Designing a minibinder against a Loktanella PAS domain-containing protein

The site on this PAS domain-containing protein from Loktanella mixes nonpolar side chains with histidines, arginines and aspartates. A binder has to cover greasy surface without stranding nearby polar groups, which give up water when buried. Here a 70-residue minibinder faces that problem. All structures and binding outcomes below are computed, not measured.

Target sequence, possibly one domain of the protein: MFETTDPTRAPAMPGTASCLSPDEQAILHLLETDWRQMCSGQVVPDHAQLDPHALHDALPHAFLLHRTAPGAVRVRVAGQRLHDMLRMDPRGMSFGAFFAAGSRDAALRIVESAFDGPAVVNLPLTAARGLGRRALRAELLLLPMQDALGQVTRMMGALVAAGPPGQRGYRFDIANDGPLRHDTLGLPFPDRRTVRSQPVARARTPLRLVVNNG

Starting binder: SPIRRRVRLAGRDYDAEVIEVDGELYLYIPELDRKLDWDVLIFAMKPDPERDVYVVELPDGKVLELPRRQ

Predicted complex (target, then binder):
């Protein structure tokens, strides 16, 4: 039995070309640039450094995740454009709620790897738009952040789509093509805190960050 | 140095600061003993087209303004 497979049909490698417009790509670029500026010599920025001045143009597309335990990654807040694209309020839901059922487990594994690396992730996405229409293209960016104890428990992200909200909410699949990134940060040590400035050593936050309201 | 924010709430200016309580961030206004969820504020803010501030309407209808640059 001979396989008649065309040699040019070998499994495709992930492509790097974005399907986003330049303005849409700029939203992701702006968010990542602001994130890098907040690092200030650390591997990842402190969640406490989050500031509206650096992020405003990206905020409608943005979201914040909180990982309370392995496997427990939930949406803390999300921008209005993201609400409109999903046609739901995603706050308090699993990160998996952005995805179609068939992609949910893979997306959850990817976000766990972004926390654990820690890693910057860009993930090309598609969503079905209905009969006869081309799939909606989108990109997801994940940018890890640390809490006051130096643990990577927050994730800033954005989901930017190459199209407007629909009448029904979109749920996303991971695309086979488009810009895929998984950039593990820092040195390959078991305890990443040993390679960056430690948080305030007195087992407390810096003075400016601690106010007890009783 | 400590990072303080000058904010306007319901037409009055206040000193405020971002604090962390039990892992969550708040904008704290000491004069009013008031905490506002910082992540929620950031995601609700809108730029004012005429002034260099961000504006958010709080649930009680009062308007909070923050400078767009610190």
């Amino acid at each position: 039995m001979f396989e008649t497979t065309d040699p040019t049909r070998a499994p495709a490698m992930p492509g790097t070309a974005s399907c986003l417009s330049p303005d849409e790509q700029a939203i992701l670029h702006l968010l990542e640039t602001d994130w890098r500026q907040m690092c200030s010599g650390q591997v990842v920025p402190d969640h406490a450094q989050l500031d509206p001045h650096a992020l405003h143009d990206a905020l409608p597309h943005a979201f914040l995740l909180h990982r309370t335990a392995p496997g427990a990654v939930r949406v803390r807040v999300a921008g209005q454009r993201l609400h409109d694209m999903l046609r739901m309020d995603p706050r308090g839901m699993s990160f998996g709620a952005f995805f179609a059922a068939g992609s949910r487990d893979a997306a959850l594994r990817i976000v766990e790897s972004a926390f654990d690396g820690p890693a910057v992730v860009n993930l090309p996405l598609t969503a079905a738009r209905g009969l006869g229409r081309r799939a909606l293209r989108a990109e997801l960016l994940l940018l890890p952040m640390q809490d006051a104890l130096g643990q990577v428990t927050r994730m800033m992200g954005a989901l930017v789509a190459a199209g407007p909200p629909g009448q029904r909410g979109y749920r996303f699949d991971i695309a086979n093509d488009g810009p895929l990134r998984h950039d593990t940060l820092g040195l390959p040590f078991p305890d990443r805190r040993t390679v960056r400035s430690q948080p305030v050593a007195r087992a407390r936050t810096p003075l400016r960050l601690v106010v007890n309201n009783g | 140095s400590p990072i303080r924010r000058r904010v306007r709430l319901a037409g009055r200016d206040y000193d405020a600061e971002v604090i962390e309580v039990d892992g969550e961030l708040y904008l704290y206004i000491p004069e009013l003993d008031r905490k506002l969820d910082w992540d929620v504020l950031i995601f609700a803010m809108k730029p004012d087209p005429e002034r260099d501030v961000y504006v958010v309407e709080l649930p009680d209808g009062k308007v909070l303004e923050l400078p767009r640059r610190q």

Each round edits the best design so far, called the parent. Edited positions always belong to the binder.

Round 1. Would you keep the Q70->S variant or drop it? Prediction: either way; computed binding hardly shifts. Q70, at the binder's tip, only grazes target D51, and serine finds no lasting partner. The pose moves, but there seems to be little contact to lose. The starting design remains the parent.

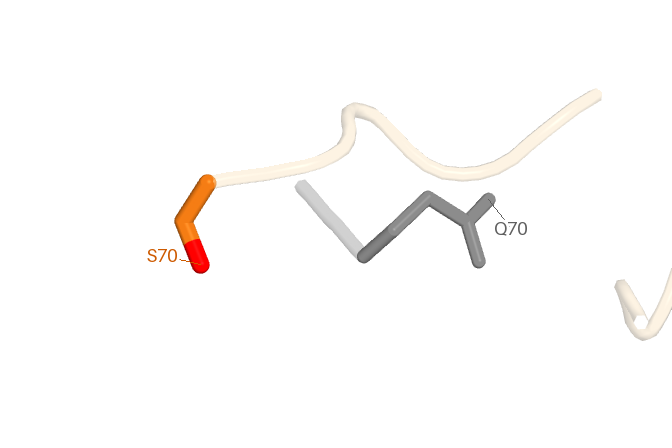
Q70->S, with the old binder laid onto the new pose, old side chain gray and new orange; target residues, blue in these close-ups, are too distant to appear. In every panel, a dashed line is a polar contact in that particular model; the discussion ignores those that don't recur across predictions.

Round 2. Is I19->L predicted to strengthen or weaken binding? Prediction: neither; it stays about the same. Neither isomer holds a contact with the target from this spot on the second strand, which probably explains the indifference. The parent stays.

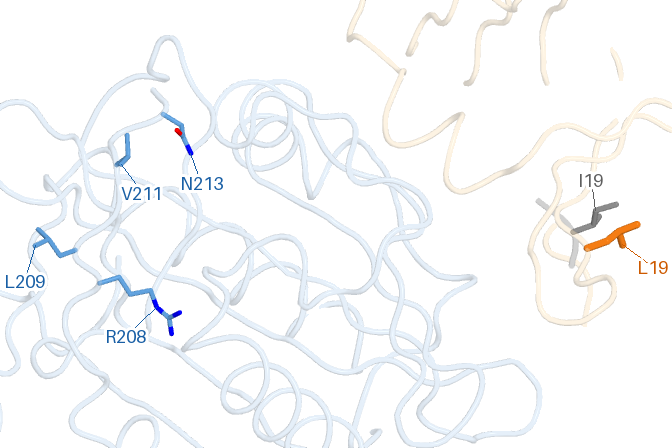
I19->L with target R208, L209, V211 and N213.

Round 3. P2->S, I3->E and V40->I: keep or toss? Prediction: toss; modelled binding worsens greatly. The variant cannot be placed on the target with confidence. In the parent, P2 and I3 make no stable target contact, and V40, on the helix, just brushes target R76 and V77. These sparse contacts do not explain the loss, and no single edit can be blamed.

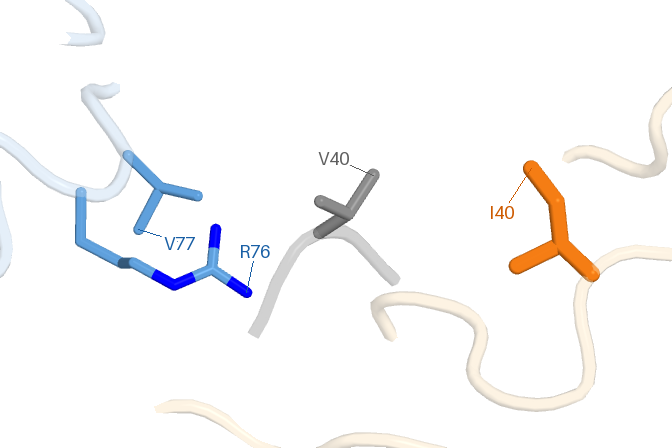
V40->I, laid onto the parent's pose, with target R76 and V77.

Round 4. How does a variant with D39->H, F43->M and P67->N compare with the parent? Prediction: it probably underperforms by a wide margin. On the binder's helix, F43 nestles against target L59, A62, F63, V77, A78 and M156, whereas methionine reaches only A62, V77 and A78. H39 still lies against target L64 and V77 and hydrogen-bonds to target H47, now through that residue's backbone, but gives up the negative charge. Loop position 67 touches nothing steadily in either form. Poorer filling of the nonpolar pocket is a plausible cause, though the edits are not separated. The variant is dropped.

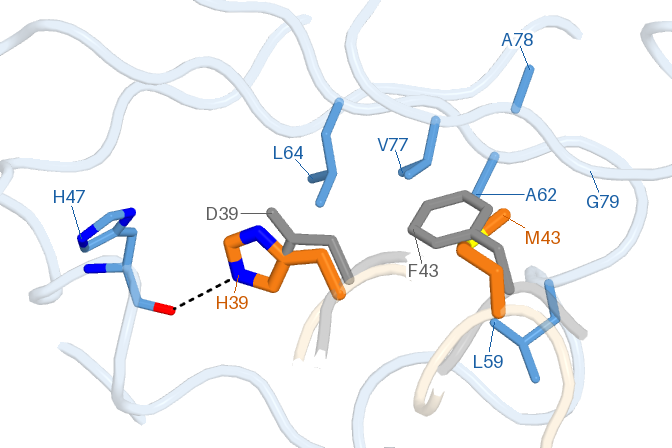
F43->M and D39->H with target H47, L59, A62, L64, V77 and A78.

Round 5. Would you keep or drop a variant with E17->Q, E24->N and I42->W? Prediction: drop it; expected binding suffers badly, and no reliable pose emerges. E17 has no steady partner, but E24, on the third strand, forms salt bridges with target R76 and R154, which neutral asparagine cannot do. Helix residue I42 fits against target L50, P52 and L59, where tryptophan may be too bulky. Either change could account for the result.

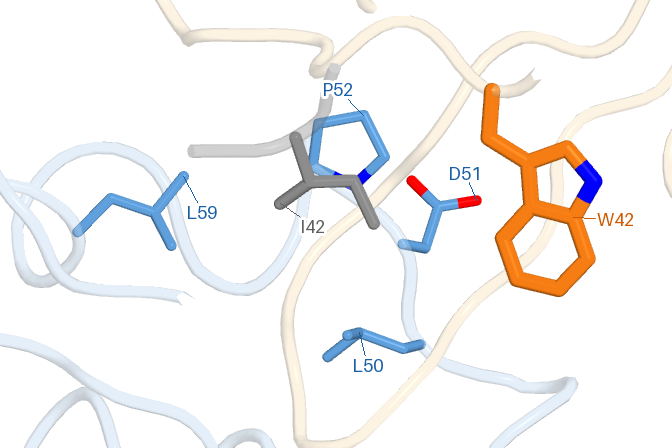
I42->W, laid onto the parent's pose, with target L50, D51, P52 and L59.

Round 6. Are D39->E, V40->A and V53->I together predicted to strengthen or weaken binding? Prediction: they strengthen it. Position 39 keeps its contacts with target L64 and V77 but trades a hydrogen bond to target H47 for a salt bridge with target R76, plausibly because glutamate reaches one carbon farther. As the pose adjusts, binder E20 hydrogen-bonds to H47 and rests against it. A40 only skims target V77, and position 53 stays out of contact. The gain belongs to the three edits jointly, and this variant becomes the parent.

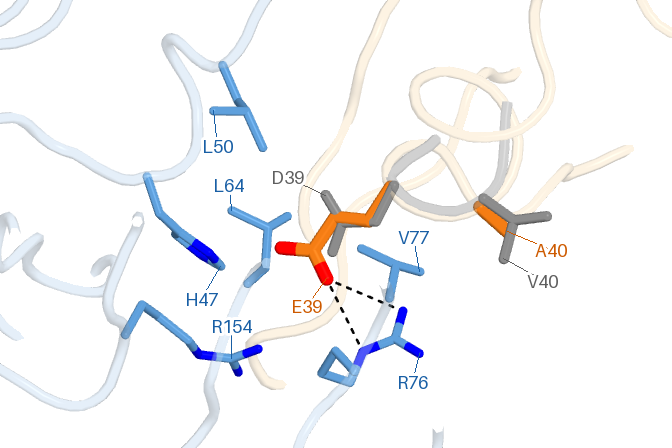
D39->E and V40->A with target H47, L64, R76, V77 and R154.

Round 7. R5->E, E39->D and Q70->L: keep or toss? Prediction: toss; computed binding is far worse. On the first strand, R5 loses its salt bridge with target D51, and an acid there may be repelled. D39 returns to target H47 and gives up target R76, while L70 loses glutamine's faint touch on D51. In the shifted pose, binder E20 leaves H47 and binder W38 loses its hydrogen bond to the backbone of target L50. Several polar links go at once, so their shares are unknown.

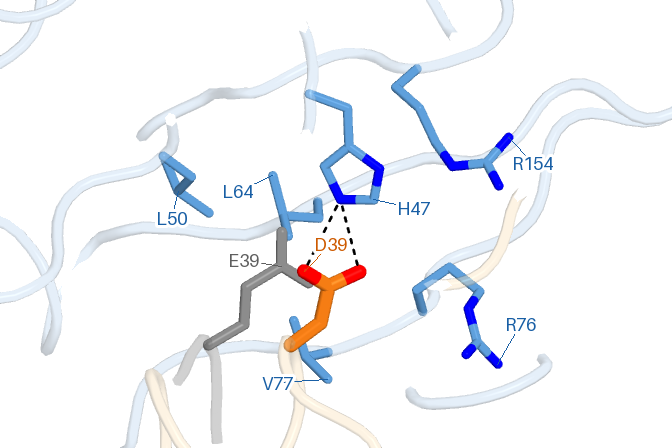
E39->D with target H47, L64, R76, V77 and R154.

Round 8. How does a variant with E39->Y, I42->T and F43->W compare with the parent? Prediction: it probably falls far short. Y39 hydrogen-bonds to target H47 and covers more surface, but cannot form the salt bridge with target R76. I42 contacts target L50, D51 and P52, while the smaller, polar threonine retains only P52. W43 stays in the pocket, gaining target L50 but losing target L64 and G79. The pose moves and binder R5 parts from D51. The larger rings evidently do not make up for what the combination loses, and the parent stays.

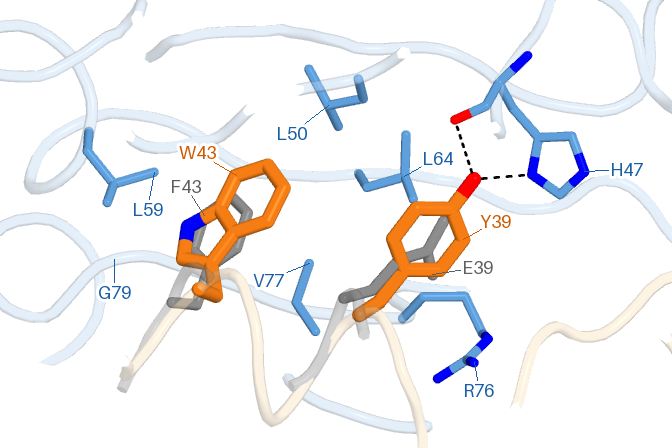
F43->W and E39->Y with target H47, L50, L59, L64, R76, V77 and G79.

Round 9. Would you keep or drop a variant with D22->N, G23->A and E39->M? Prediction: drop it; modelled binding suffers. In the binder's loop, position 22 remains without a partner and A23 preserves the backbone hydrogen bond to target R154. Methionine lies against target L50, L64 and V77 but has no charge for target R76. The shifted pose also separates binder R5 from target D51 and binder E20 from target H47. This fits a preference for glutamate at 39, without isolating it.

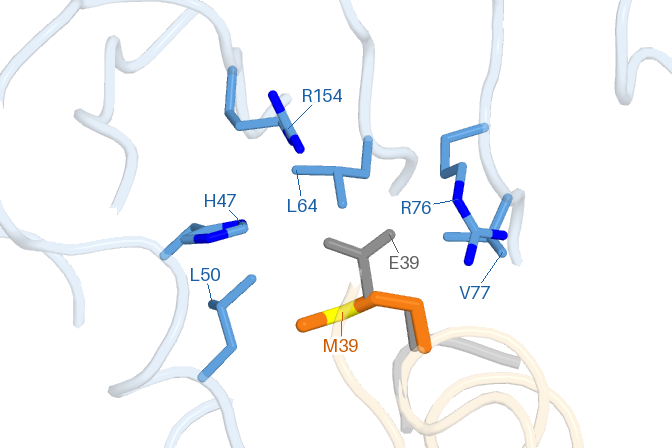
E39->M with target H47, L50, L64, R76, V77 and R154.

Round 10. Is E20->L predicted to strengthen or weaken binding? Prediction: neither; it is about level. E20, on the second strand, touches target H47 and A148 and hydrogen-bonds to both, the latter through its backbone. Leucine merely grazes A148. The pose shifts and binder E39 picks up a hydrogen bond to H47, which may compensate. The parent is unchanged.

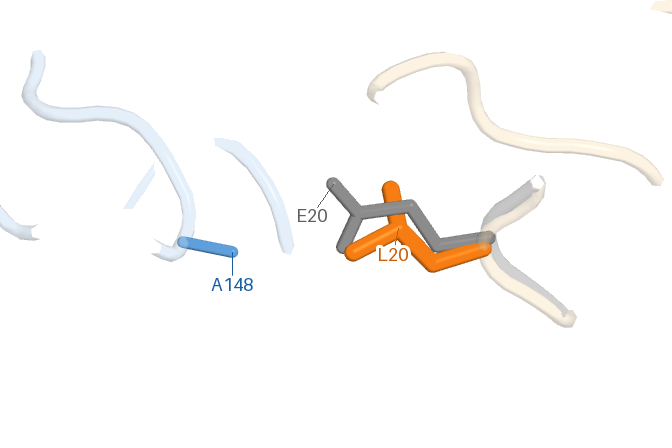
E20->L, with the old binder laid onto the new pose, and target A148.

Round 11. E20->Q: keep or toss? Prediction: either; expected binding is essentially unaffected. Glutamine loses glutamate's hydrogen bonds and only brushes target H47, A48 and A148. Again binder E39 bonds to H47 instead, suggesting that the charge at 20 is dispensable. The parent keeps E20.

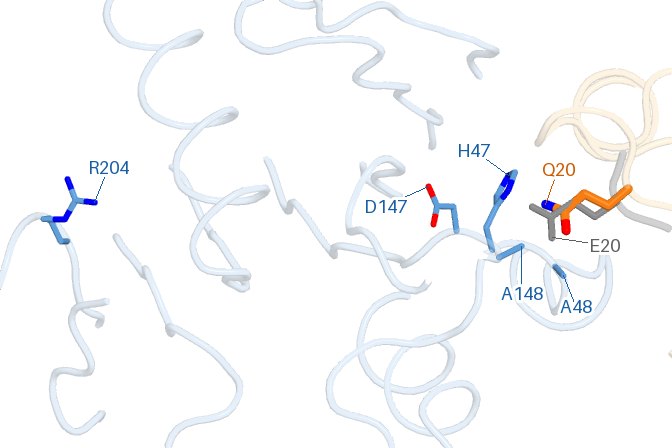
E20->Q with target H47, A48, D147, A148 and R204.

Round 12. How does F43->Y compare with the parent? Prediction: it probably does far worse, and it yields no trustworthy pose. The parent's phenylalanine is surrounded by target L59, A62, F63, L64, V77, A78 and G79. Tyrosine adds just a hydroxyl, so the likely explanation is that this pocket lacks the room or a hydrogen-bonding partner for it. F43 stays.

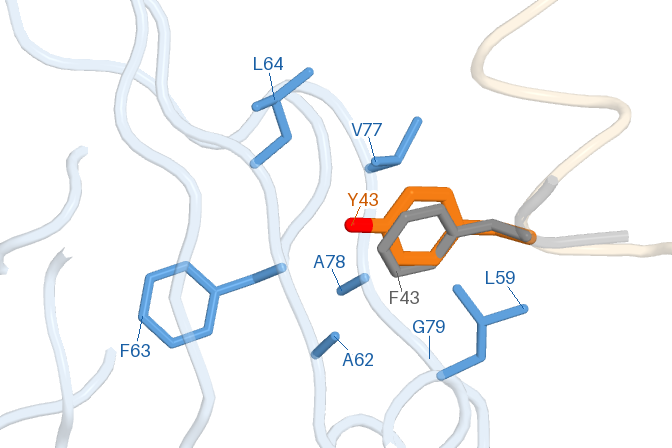
F43->Y with target L59, A62, F63, L64, V77, A78 and G79.

Round 13. Would you keep the F43->A variant or drop it? Prediction: drop it; computed binding suffers severely. Of the pocket residues that the ring touches, alanine reaches only target V77. The binder shifts, its R5 loses the salt bridge with target D51, and its E20 comes near the like-charged target D147. Emptying the pocket appears to remove the anchor that positions the rest.

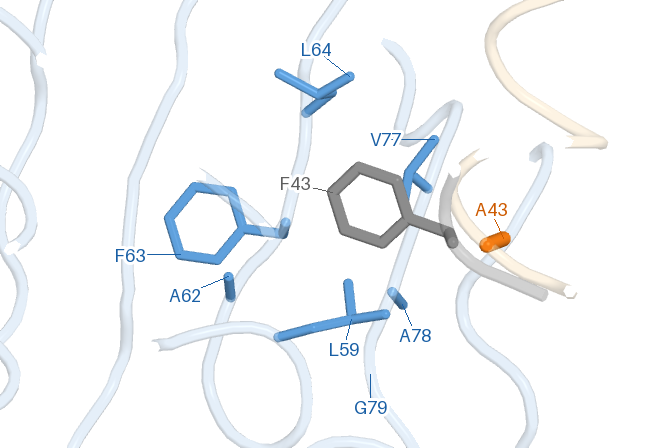
F43->A with target L59, A62, F63, L64, V77, A78 and G79.

Round 14. Is E20->F predicted to strengthen or weaken binding? Prediction: it weakens it. The ring lies against target H47 and A148 but makes neither of glutamate's hydrogen bonds. Leucine and glutamine lose those too without penalty, but with them binder E39 takes over at H47. That does not happen here, perhaps because the ring is in the way. The parent stays.

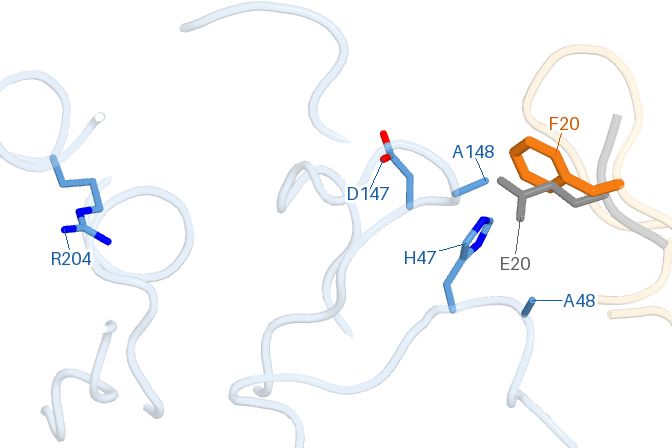
E20->F with target H47, A48, D147, A148 and R204.

Round 15. L25->A, Y54->L and K62->L: keep or toss? Prediction: keep; modelled binding improves. On the third strand, A25 retains target A48 but releases target H47. On the fifth, L54 retains target P52 and exchanges target H56 for H53. Position 62 has no steady target contact before or after. The binder resettles, with its V18 and E20 now against A48, and E20 leaving H47 and meeting target D147. Smaller side chains may allow a better fit, though no edit can be credited alone. This is the new parent.

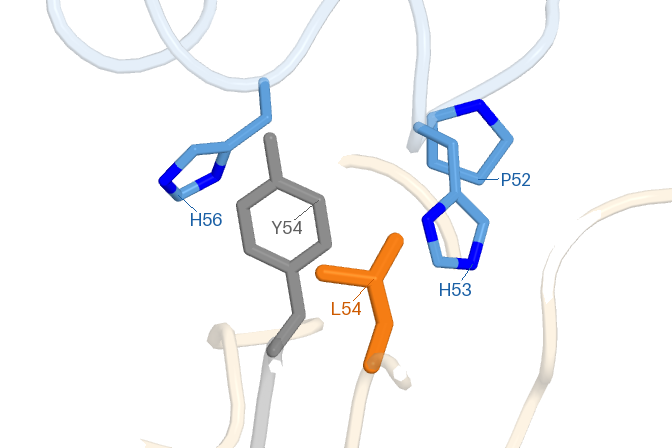
Y54->L with target P52, H53 and H56.

Round 16. How does a variant with E20->G, D37->T and L66->A compare with the parent? Prediction: it probably underperforms heavily. Glycine removes an acid near target D46, but also the packing against target A48, D147 and A148 and the hydrogen bond to A148's backbone. On the fourth strand, threonine reduces D37's salt bridge with target R76 to a glancing touch. On the sixth, A66 keeps its backbone hydrogen bond to target H53 but no longer reaches target P52. Binder F43 also loses target L64. Any of these losses may contribute, and the variant is dropped.

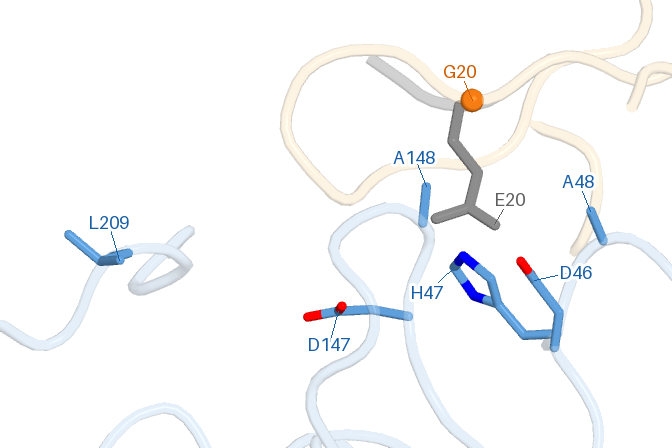
E20->G with target D46, H47, A48, D147 and A148.

Round 17. Would you keep the R5->Y variant or drop it? Prediction: keep it; expected binding improves. Tyrosine gives up the salt bridge with target D51 and only skims D51 and target P52. Binder R69 now lies against D51 and hydrogen-bonds to the backbone of target L50, while binder W38 loses its bond to that backbone and binder L66 leaves P52. The benefit therefore seems indirect, perhaps from letting another arginine serve D51. The edit is carried forward.

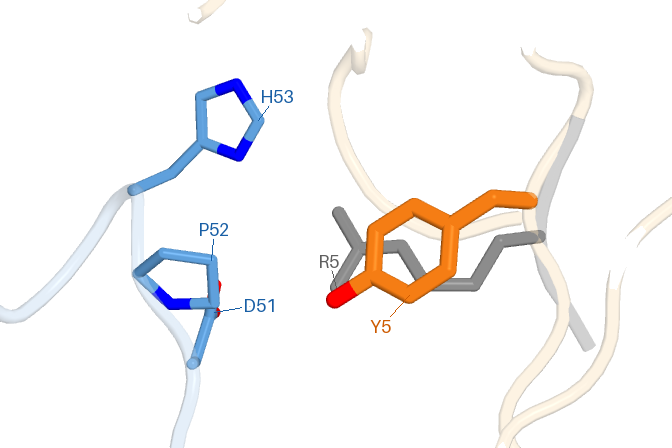
R5->Y with target D51, P52 and H53.

The round 17 design is the best overall, carrying R5->Y, L25->A, D39->E, V40->A, V53->I, Y54->L and K62->L. It is predicted to bind far better than the starting design, with a confidently modelled interface.

Final binder: SPIRYRVRLAGRDYDAEVIEVDGEAYLYIPELDRKLDWEALIFAMKPDPERDILVVELPDGLVLELPRRQ

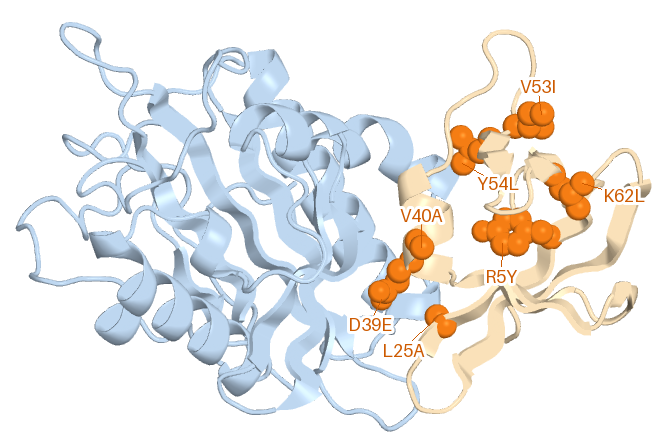
The final complex, target pale blue and binder pale orange, with side chains that differ from the start as orange spheres.

The predictions favor, above all, phenylalanine at binder position 43, filling the nonpolar pocket around target L59, A62, F63, L64, V77 and A78. Tyrosine or alanine there is enough to cause a large predicted loss. Beside it, the favored design keeps a medium-sized nonpolar side chain, I42, against target L50, P52 and L59, and W38 against target A48 and P52.

Next to the pocket, the predictions favor acids facing target R76 and R154: E24, D37 and E39, with G23 adding backbone hydrogen bonds. Every variant that neutralizes one of these acids fares worse, though always alongside other edits. Target D51 pairs with binder R69 in the final model, and position 5 does better with tyrosine than arginine. Compact A25 and L54, tested only in combination, suit the surfaces at target A48 and at P52 and H53. Position 20 tolerates glutamate, glutamine or leucine, while positions 19 and 70 are indifferent to the swaps tried. The changes to avoid are shrinking the ring at 43 or making it polar, stripping charge from the side facing the arginines, and placing phenylalanine at 20.